Biochemist: The target is a two-component transcriptional regulator of the LuxR family: MRFIIADDHAIFRTGLKLLLGQLPGWQLQAEAGDAASLKALLQQHEADVLIMDYHMPGDDSMAVLGYLKQRHPGLRVLMLTAAQSGGLLQQLLDQGADGLALKDEAPEVMLDAARSVAAGRRYLSPLARERLQDAGIELTARESQLLQLICAGQSSVEIAERLALSARTVDKHREHIFRKLDVNNVAQLLNKARLLGLLDARL

The starting minibinder is: MELEEKLIFFFVYLIEKGEKKKNYDSKLVKFLKSILKYIANNGLPKDNRKDFKELLKLIAKEFLGKSEEKKFEKELDKAFSQ

A model of the two together, with the target as the first chain:
Amino acid sequence: MRFIIADDHAIFRTGLKLLLGQLPGWQLQAEAGDAASLKALLQQHEADVLIMDYHMPGDDSMAVLGYLKQRHPGLRVLMLTAAQSGGLLQQLLDQGADGLALKDEAPEVMLDAARSVAAGRRYLSPLARERLQDAGIELTARESQLLQLICAGQSSVEIAERLALSARTVDKHREHIFRKLDVNNVAQLLNKARLLGLLDARL
Amino acid sequence: MELEEKLIFFFVYLIEKGEKKKNYDSKLVKFLKSILKYIANNGLPKDNRKDFKELLKLIAKEFLGKSEEKKFEKELDKAFSQ
């Protein structure tokens, strides 16, 4: 299995090189520290798998991914990125990424991802799958109003007065929001709502 | 075998230095600890020792002061010459 690693962080890139080089029959063909050099490297080196970071200097990595998949249809691409929104991860899949994994995950996940992608399977790591599922979360207009007020620290009674609702109605919306976001308390709600980009900038 | 044990000792030393830095990069240290755990469980094949040396030099540059880095690189090179 011939592979290329593209990541601008030398320690992460070298650590991945070490891990992947321990796989039987895997041979590093080239390394890149930026997205711009990938086009030239793939003209000069044959590769079966590219492990590519999204956050690299030089070019729009999303556009580069699309270009590489079009020009090299046999090339399999594993995107290995820092923690990202599900929306961005979905765009990477739409541009032809064969696998997604996050840098926060264990090396065993990265090796499993690389082997799965090399075998021609689409791979979503557990954390990438979680992010993609969260991207499908939609709140009603009322639920969005309530989310803002809960995260601003207002009680159910205060929210009921502000929105001209009964406290029972507020509690039902609150339960539904907690269920939709899979959280059990306000601290978890605030954290998850920030992660998903559901809060107004003023918060 | 002796070289492999020395290289693991160097890696542990560097990780400990990185943990003690002010403003240390906790994500980077976590990643390095995960690599250490993987090597402890799976070993360090002879064919990968050149890449491991490169990794140790990069970590030393990141986590050590310049005089400590030079001393570390001398000890690392000495271990490989044996």
């Amino acid at each position: 299995m011939r592979f290329i690693i593209a990541d601008d962080h030398a320690i992460f890139r070298t650590g991945l090189k070490l891990l992947l080089g321990q796989l039987p029959g895997w041979q590093l063909q080239a390394e890149a520290g930026d997205a711009a050099s990938l086009k030239a490297l793939l003209q000069q080196h044959e590769a079966d798998v590219l492990i590519m970071d999204y956050h690299m200097p030089g070019d729009d990595s999303m556009a580069v991914l699309g270009y590489l998949k079009q020009r090299h249809p046999g090339l399999r691409v594993l995107m290995l990125t820092a923690a990202q929104s599900g929306g961005l991860l979905q765009q990477l899949l739409d541009q032809g990424a064969d696998g997604l994994a996050l840098k926060d995950e264990a090396p065993e996940v990265m090796l499993d991802a690389a082997r799965s992608v090399a075998a021609g399977r689409r791979y979503l790591s557990p954390l990438a799958r979680e992010r993609l599922q969260d991207a499908g979360i939609e709140l009603t207009a009322r639920e969005s109003q309530l989310l803002q007020l809960i995260c601003a620290g207002q009680s159910s009674v205060e929210i009921a007065e502000r929105l001209a609702l009964s406290a029972r109605t507020v509690d039902k919306h609150r339960e539904h929001i907690f269920r939709k976001l899979d959280v059990n308390n306000v601290a978890q709600l605030l954290n998850k709502a920030r992660l998903l980009g559901l809060l107004d900038a003023r918060l | 075998m002796e070289l492999e044990e020395k290289l693991i000792f160097f890696f542990v030393y560097l990780i400990e230095k990185g943990e003690k830095k002010k403003n240390y990069d906790s994500k980077l240290v976590k990643f390095l600890k995960s690599i250490l755990k993987y090597i402890a469980n799976n070993g360090l094949p002879k064919d990968n020792r050149k890449d491991f040396k490169e990794l140790l030099k990069l970590i030393a540059k990141e986590f050590l002061g310049k005089s400590e880095e030079k001393k570390f690189e001398k000890e690392l090179d000495k271990a490989f010459s044996q």

Structural biologist: Every structure and binding effect discussed here is a prediction, not a measurement.

Biochemist: Take binder lysine 27 to arginine, tyrosine 38 to histidine and leucine 58 to proline. Does this variant retain less affinity than the starting design?

Structural biologist: Yes, far less is predicted, and no reliable bound arrangement emerges. Binder Lys27 has no lasting contact, but Tyr38 rests on target Leu19 and Leu111, and Leu58 on target Ala10, Ile11 and Thr14. Histidine offers less hydrophobic surface and proline may disrupt the binder's third helix, though their effects can't be separated. The starting design remains the running best.

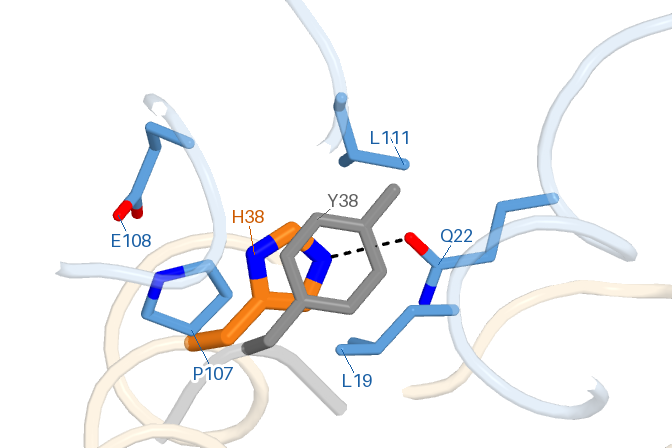
Binder tyrosine 38 to histidine near target Leu19, Gln22, Pro107, Glu108 and Leu111, with the old side chain gray, the new one orange and target residues blue. In every panel, a dashed line is a polar contact in that particular model; the text counts only contacts that most of the models share.

Biochemist: What is your verdict on binder asparagine 48 to threonine: a help, a hindrance or neither?

Structural biologist: Neither, really; predicted binding is about the same. In a binder loop, Asn48 touches target Leu18 and Gln22, while threonine reaches only Gln22. The lost contact seems to matter little, and Asn48 stays.

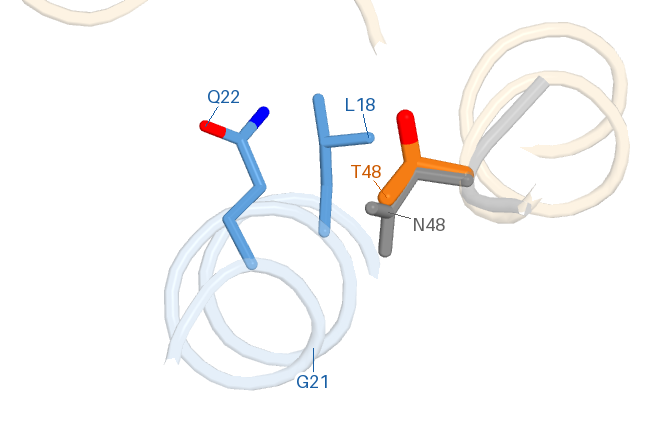
Binder asparagine 48 to threonine beside target Leu18, Gly21 and Gln22.

Biochemist: Tell me whether binder isoleucine 59 to methionine, with phenylalanine 63 to tryptophan, gains or loses affinity.

Structural biologist: It gains predicted affinity and becomes the running best. Binder Met59 lies against target Ile11, as isoleucine did, and neither aromatic residue at 63 keeps a steady hold on the target. Binder Leu32, however, now meets Ile11 too. The pair may help the binder's helices settle around that hydrophobic side chain, but I can't credit either alone.

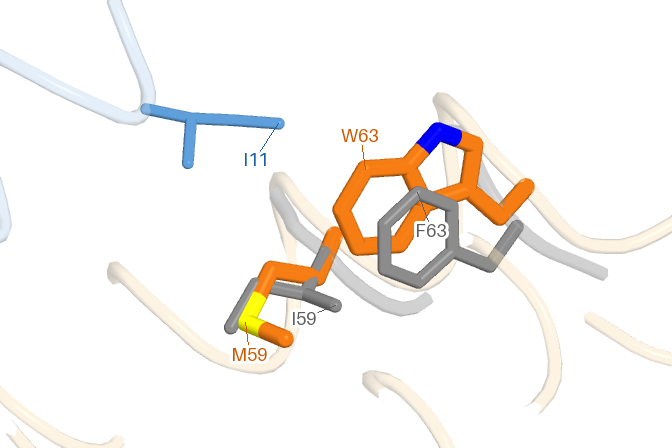
Binder isoleucine 59 to methionine and phenylalanine 63 to tryptophan, with target Ile11.

Biochemist: If binder leucine 58 to asparagine were made, would it lose grip on the target?

Structural biologist: Yes, its grip is expected to loosen, so Leu58 stays. Leucine covers target Ala10, Ile11 and Thr14. Asparagine still touches the first two and hydrogen-bonds to Thr14, while binder Trp63 comes against Ile11. I infer that the hydrogen bond doesn't repay the cost of putting a polar amide on a largely nonpolar patch.

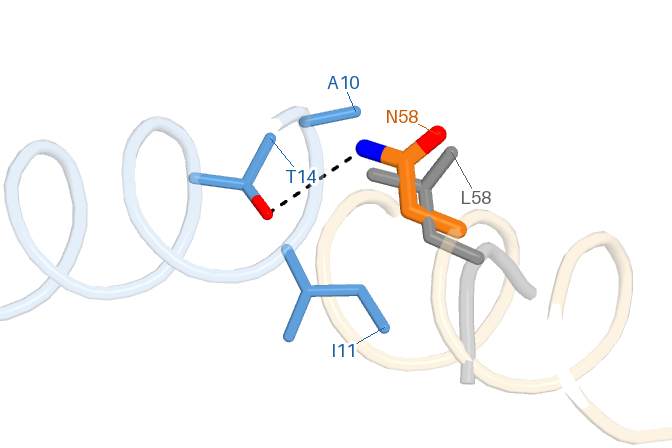
Binder leucine 58 to asparagine beside target Ala10, Ile11 and Thr14.

Biochemist: Does a variant with binder leucine 28 to phenylalanine, phenylalanine 31 to isoleucine and leucine 44 to phenylalanine retain less affinity than the running best?

Structural biologist: Yes, much less by prediction, and it can't be placed on the target with confidence. In the running best, binder Leu28 meets target His9, Ile11 and Phe12, and binder Phe31 spans target Phe12, Gly15, Leu19 and Met110. Binder Leu44, in a loop, only grazes target Leu18 and Gln22. All the replacements are hydrophobic, which suggests shape matters as well.

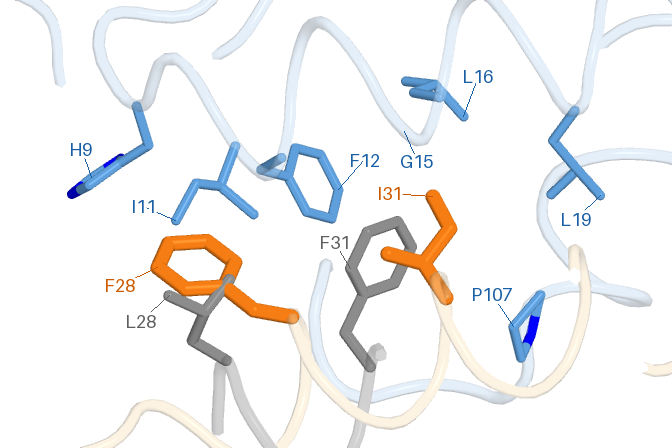
Binder phenylalanine 31 to isoleucine and leucine 28 to phenylalanine, with target His9, Ile11, Phe12, Gly15, Leu16, Leu19 and Pro107.

Biochemist: Is binder leucine 28 to lysine, with phenylalanine 31 to methionine, a help, a hindrance or neither?

Structural biologist: A large predicted hindrance, again with no dependable bound structure. Lysine would bring charge to where leucine sits on target Ile11 and Phe12, and methionine lacks the flat ring that lies over target Gly15. Either could be responsible. The binder keeps Leu28 and Phe31.

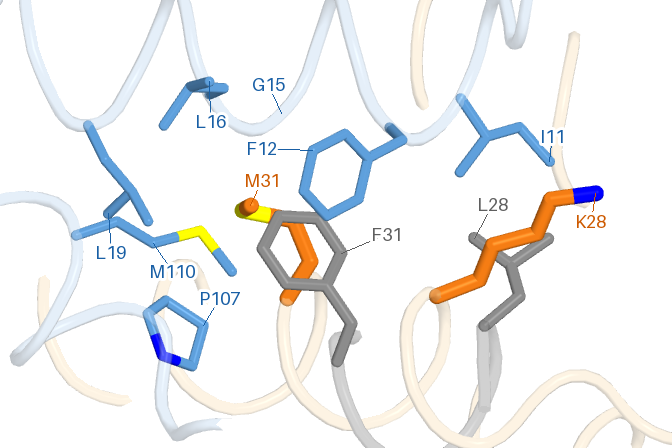
Binder phenylalanine 31 to methionine and leucine 28 to lysine, with target Ile11, Phe12, Gly15, Leu16, Leu19, Pro107 and Met110.

Biochemist: Does binder isoleucine 39 to phenylalanine gain or lose affinity?

Structural biologist: It gains, in the prediction, and is the new running best. On the binder's second helix, Ile39 hardly reaches target Leu18, whereas phenylalanine rests against it. Binder Tyr38 picks up target Glu108 and binder Pro45 picks up Leu18, while binder Ile35 leaves target Gly15 and binder Asp51 leaves Leu18. The larger ring probably fills spare room beside that target leucine.

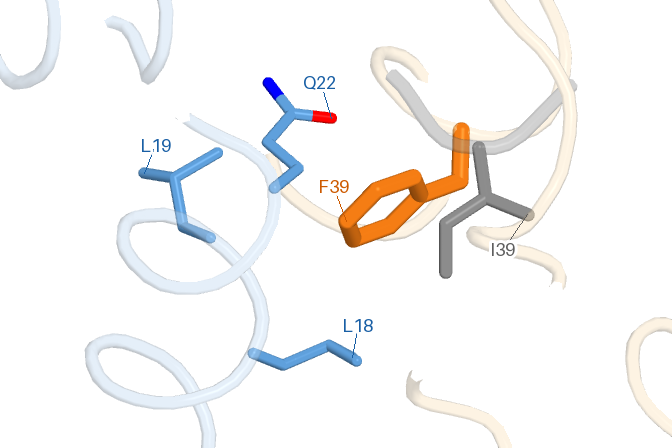
Binder isoleucine 39 to phenylalanine beside target Leu18, Leu19 and Gln22.

Biochemist: With binder methionine 59 to leucine and glutamate 62 to arginine, would the grip loosen?

Structural biologist: Yes, the modelled grip loosens, and the pair is dropped. Both positions touch target Ile11 before and after. Binder Asp51 regains target Leu18, and binder Leu55 loses target Gly15. Those small shifts don't clearly explain the result.

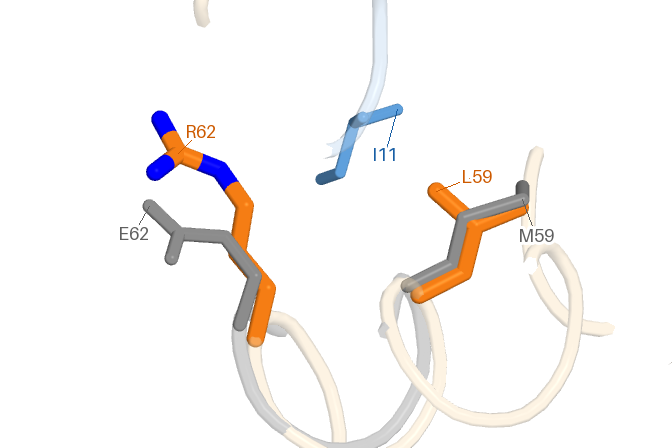
Binder methionine 59 to leucine and glutamate 62 to arginine, with target Ile11.

Biochemist: Consider binder aspartate 25 to serine, leucine 28 to alanine and glutamate 62 to aspartate. Does it retain less affinity than the running best?

Structural biologist: Yes, it is predicted to retain less. Binder loop position 25 loses its faint touch on target His9. Binder Ala28 only brushes target His9 and Phe12 and misses Ile11, which binder Asp62 scarcely reaches. Binder Met59 also comes off Ile11, and binder Leu55 off target Gly15. Together, the shorter side chains seem to leave Ile11 poorly covered.

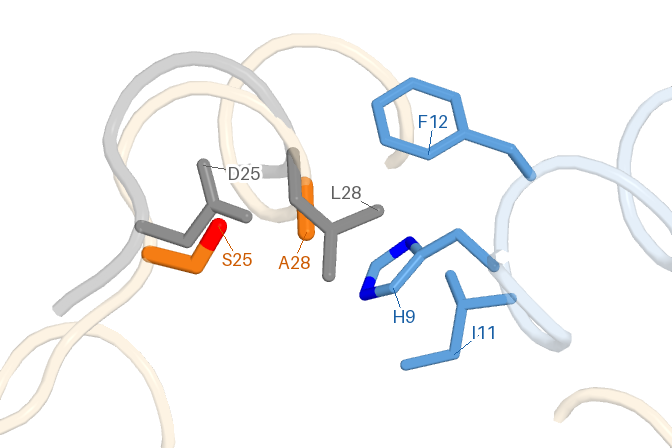
Binder leucine 28 to alanine and aspartate 25 to serine, with target His9, Ile11 and Phe12.

Biochemist: What is your verdict on binder lysine 27 to glutamate, lysine 30 to arginine and aspartate 51 to leucine?

Structural biologist: A predicted help, making this the running best. Binder Lys27 only skims target Ala83, but Glu27 lies against target Ala82 and Lys103, albeit near the like charge of target Asp104. Binder Arg30 forms a salt bridge with Asp104, where lysine had no stable contact. On the third helix, binder Asp51 touches target Lys17, while Leu51 covers Thr14, Lys17 and Leu18. Binder Pro45 loses Leu18, and binder Glu54 loses its salt bridge to Lys17. The new charge pair and broader nonpolar contact plausibly outweigh those costs, though no substitution is isolated.

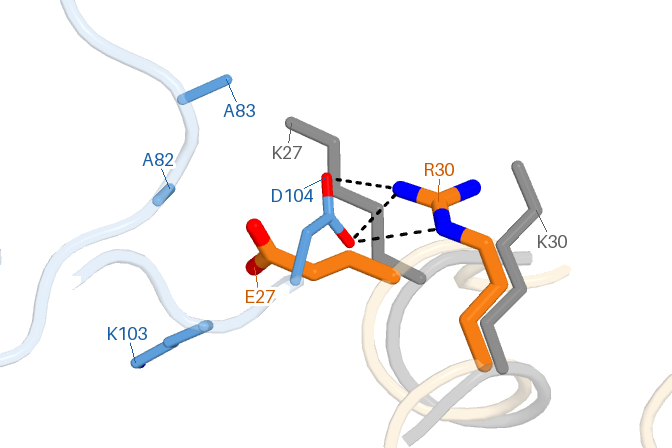
Binder lysine 27 to glutamate and lysine 30 to arginine, with target Ala82, Ala83, Lys103 and Asp104.

Biochemist: Tell me whether binder leucine 28 to glutamate, with isoleucine 35 to valine, gains or loses affinity.

Structural biologist: It loses computed affinity. Binder Leu28 contacts target Ile11 and Phe12, but glutamate keeps only Ile11. Binder Ile35 sits on target Leu19, whereas the shorter valine just grazes Leu19 and Pro107. Binder Phe39 gains Leu19, and binder Glu27 loses target Ala82. Both substitutions appear to thin the hydrophobic contact, and neither is kept.

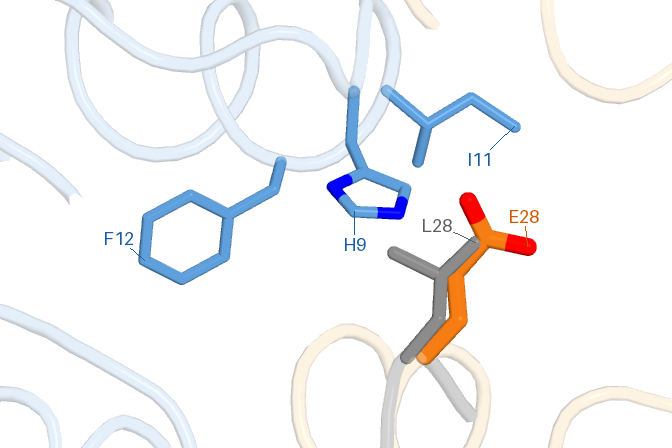
Binder leucine 28 to glutamate beside target His9, Ile11 and Phe12.

Biochemist: If binder leucine 28 to glutamate came instead with glycine 18 to alanine and lysine 46 to glycine, would it lose grip?

Structural biologist: Yes, a looser grip than the running best's is predicted. Binder positions 18 and 46 have no consistent target contact before or after, and Glu28 again loses target Phe12. That makes a carboxylate on this nonpolar patch the likeliest cause, although the other substitutions could affect the binder's fold.

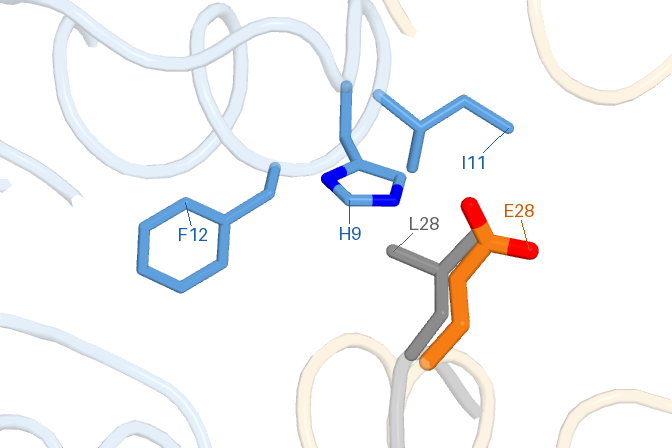
Binder leucine 28 to glutamate, with target His9, Ile11 and Phe12.

Biochemist: Does the binder leucine 55 to tyrosine variant retain less affinity than the running best?

Structural biologist: Yes, less is expected. Binder Leu55 lies on target Ile11 and Thr14. Tyrosine keeps both, adds target Gly15 and Leu18, and hydrogen-bonds to the backbone of Ile11, while binder Glu54 loses Thr14. The contacts alone don't account for the loss; perhaps the ring crowds a space that suits leucine.

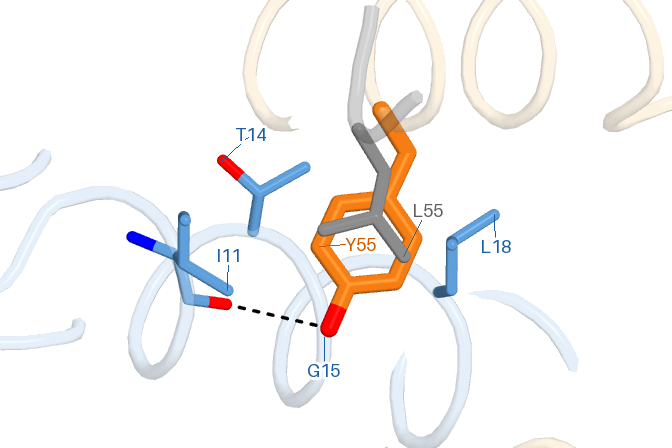
Binder leucine 55 to tyrosine beside target Ile11, Thr14, Gly15 and Leu18.

Biochemist: Are binder phenylalanine 39 to aspartate, glutamate 54 to leucine and leucine 55 to asparagine together a help, a hindrance or neither?

Structural biologist: A severe predicted hindrance, leaving no trustworthy binding geometry. In the running best, binder Phe39 meets target Leu18 and Gln22, binder Glu54 meets target Thr14, and binder Leu55 meets target Ile11 and Thr14. Making 39 and 55 polar probably removes hydrophobic support that a leucine at 54 can't replace.

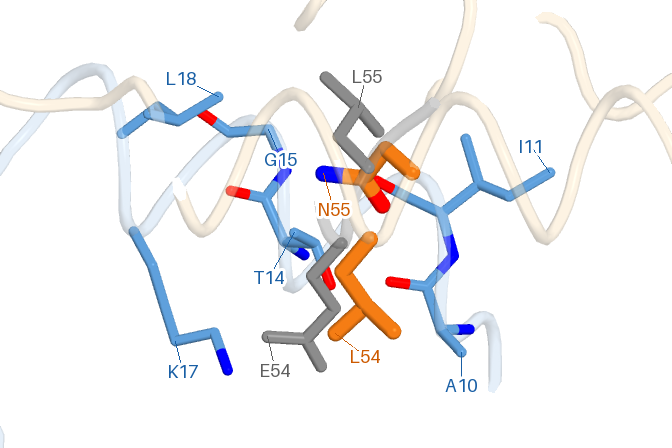
Binder leucine 55 to asparagine and glutamate 54 to leucine, laid onto the earlier design's pose, with target Ala10, Ile11, Thr14, Gly15, Lys17 and Leu18.

Biochemist: Does binder tyrosine 13 to phenylalanine, with asparagine 41 to lysine, gain or lose affinity?

Structural biologist: Neither; predicted affinity is essentially unchanged, and the running best stands. These positions, on the binder's first and second helices, don't steadily engage the target with either side chain.

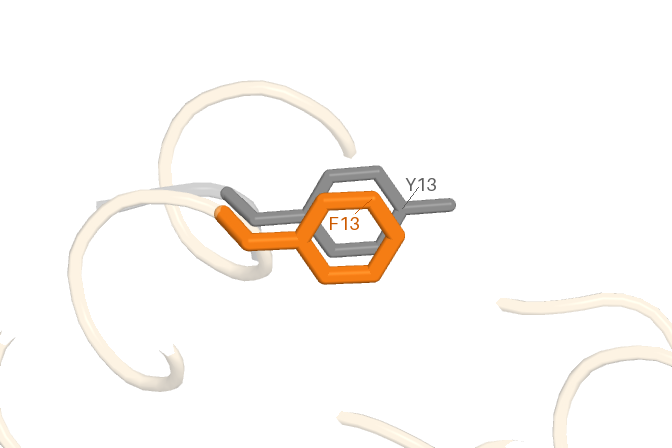
Binder tyrosine 13 to phenylalanine, with no target residue close enough to draw.

Biochemist: Which design is best overall?

Structural biologist: The one carrying Glu27, Arg30, Phe39, Leu51, Met59 and Trp63. It is predicted to bind far better than the start, with a confidently modelled interface: MELEEKLIFFFVYLIEKGEKKKNYDSELVRFLKSILKYFANNGLPKDNRKLFKELLKLMAKEWLGKSEEKKFEKELDKAFSQ

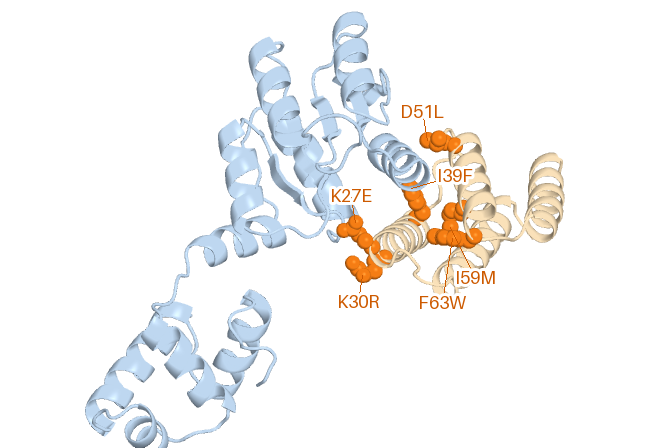
The whole final complex, with the target pale blue, the binder pale orange and side chains that differ from the start as orange spheres.

Biochemist: What does this target want from a binder?

Structural biologist: The predictions favor closely fitted hydrophobic side chains along the target helix bearing Ile11, Phe12, Thr14, Gly15, Leu18 and Leu19. From the binder's second helix, that means Leu28 on Ile11 and Phe12, the Phe31 ring over Gly15, Ile35 and Tyr38 on Leu19, and Phe39 on Leu18. From its third, it means leucines at 51, 55 and 58 around target Thr14, with binder Met59 on target Ile11. At the edge, binder Arg30 pairs with target Asp104, though its benefit is seen only alongside Glu27 and Leu51.

The predictions argue against charged or small residues at binder 28, polar ones at 55 or 58, and proline within the third helix, although much of that evidence comes from combined substitutions. Extra bulk is favored where there seems to be room, as at 39, but not as tyrosine at 55, and a new hydrogen bond at 55 or 58 is no substitute for a well-fitted leucine.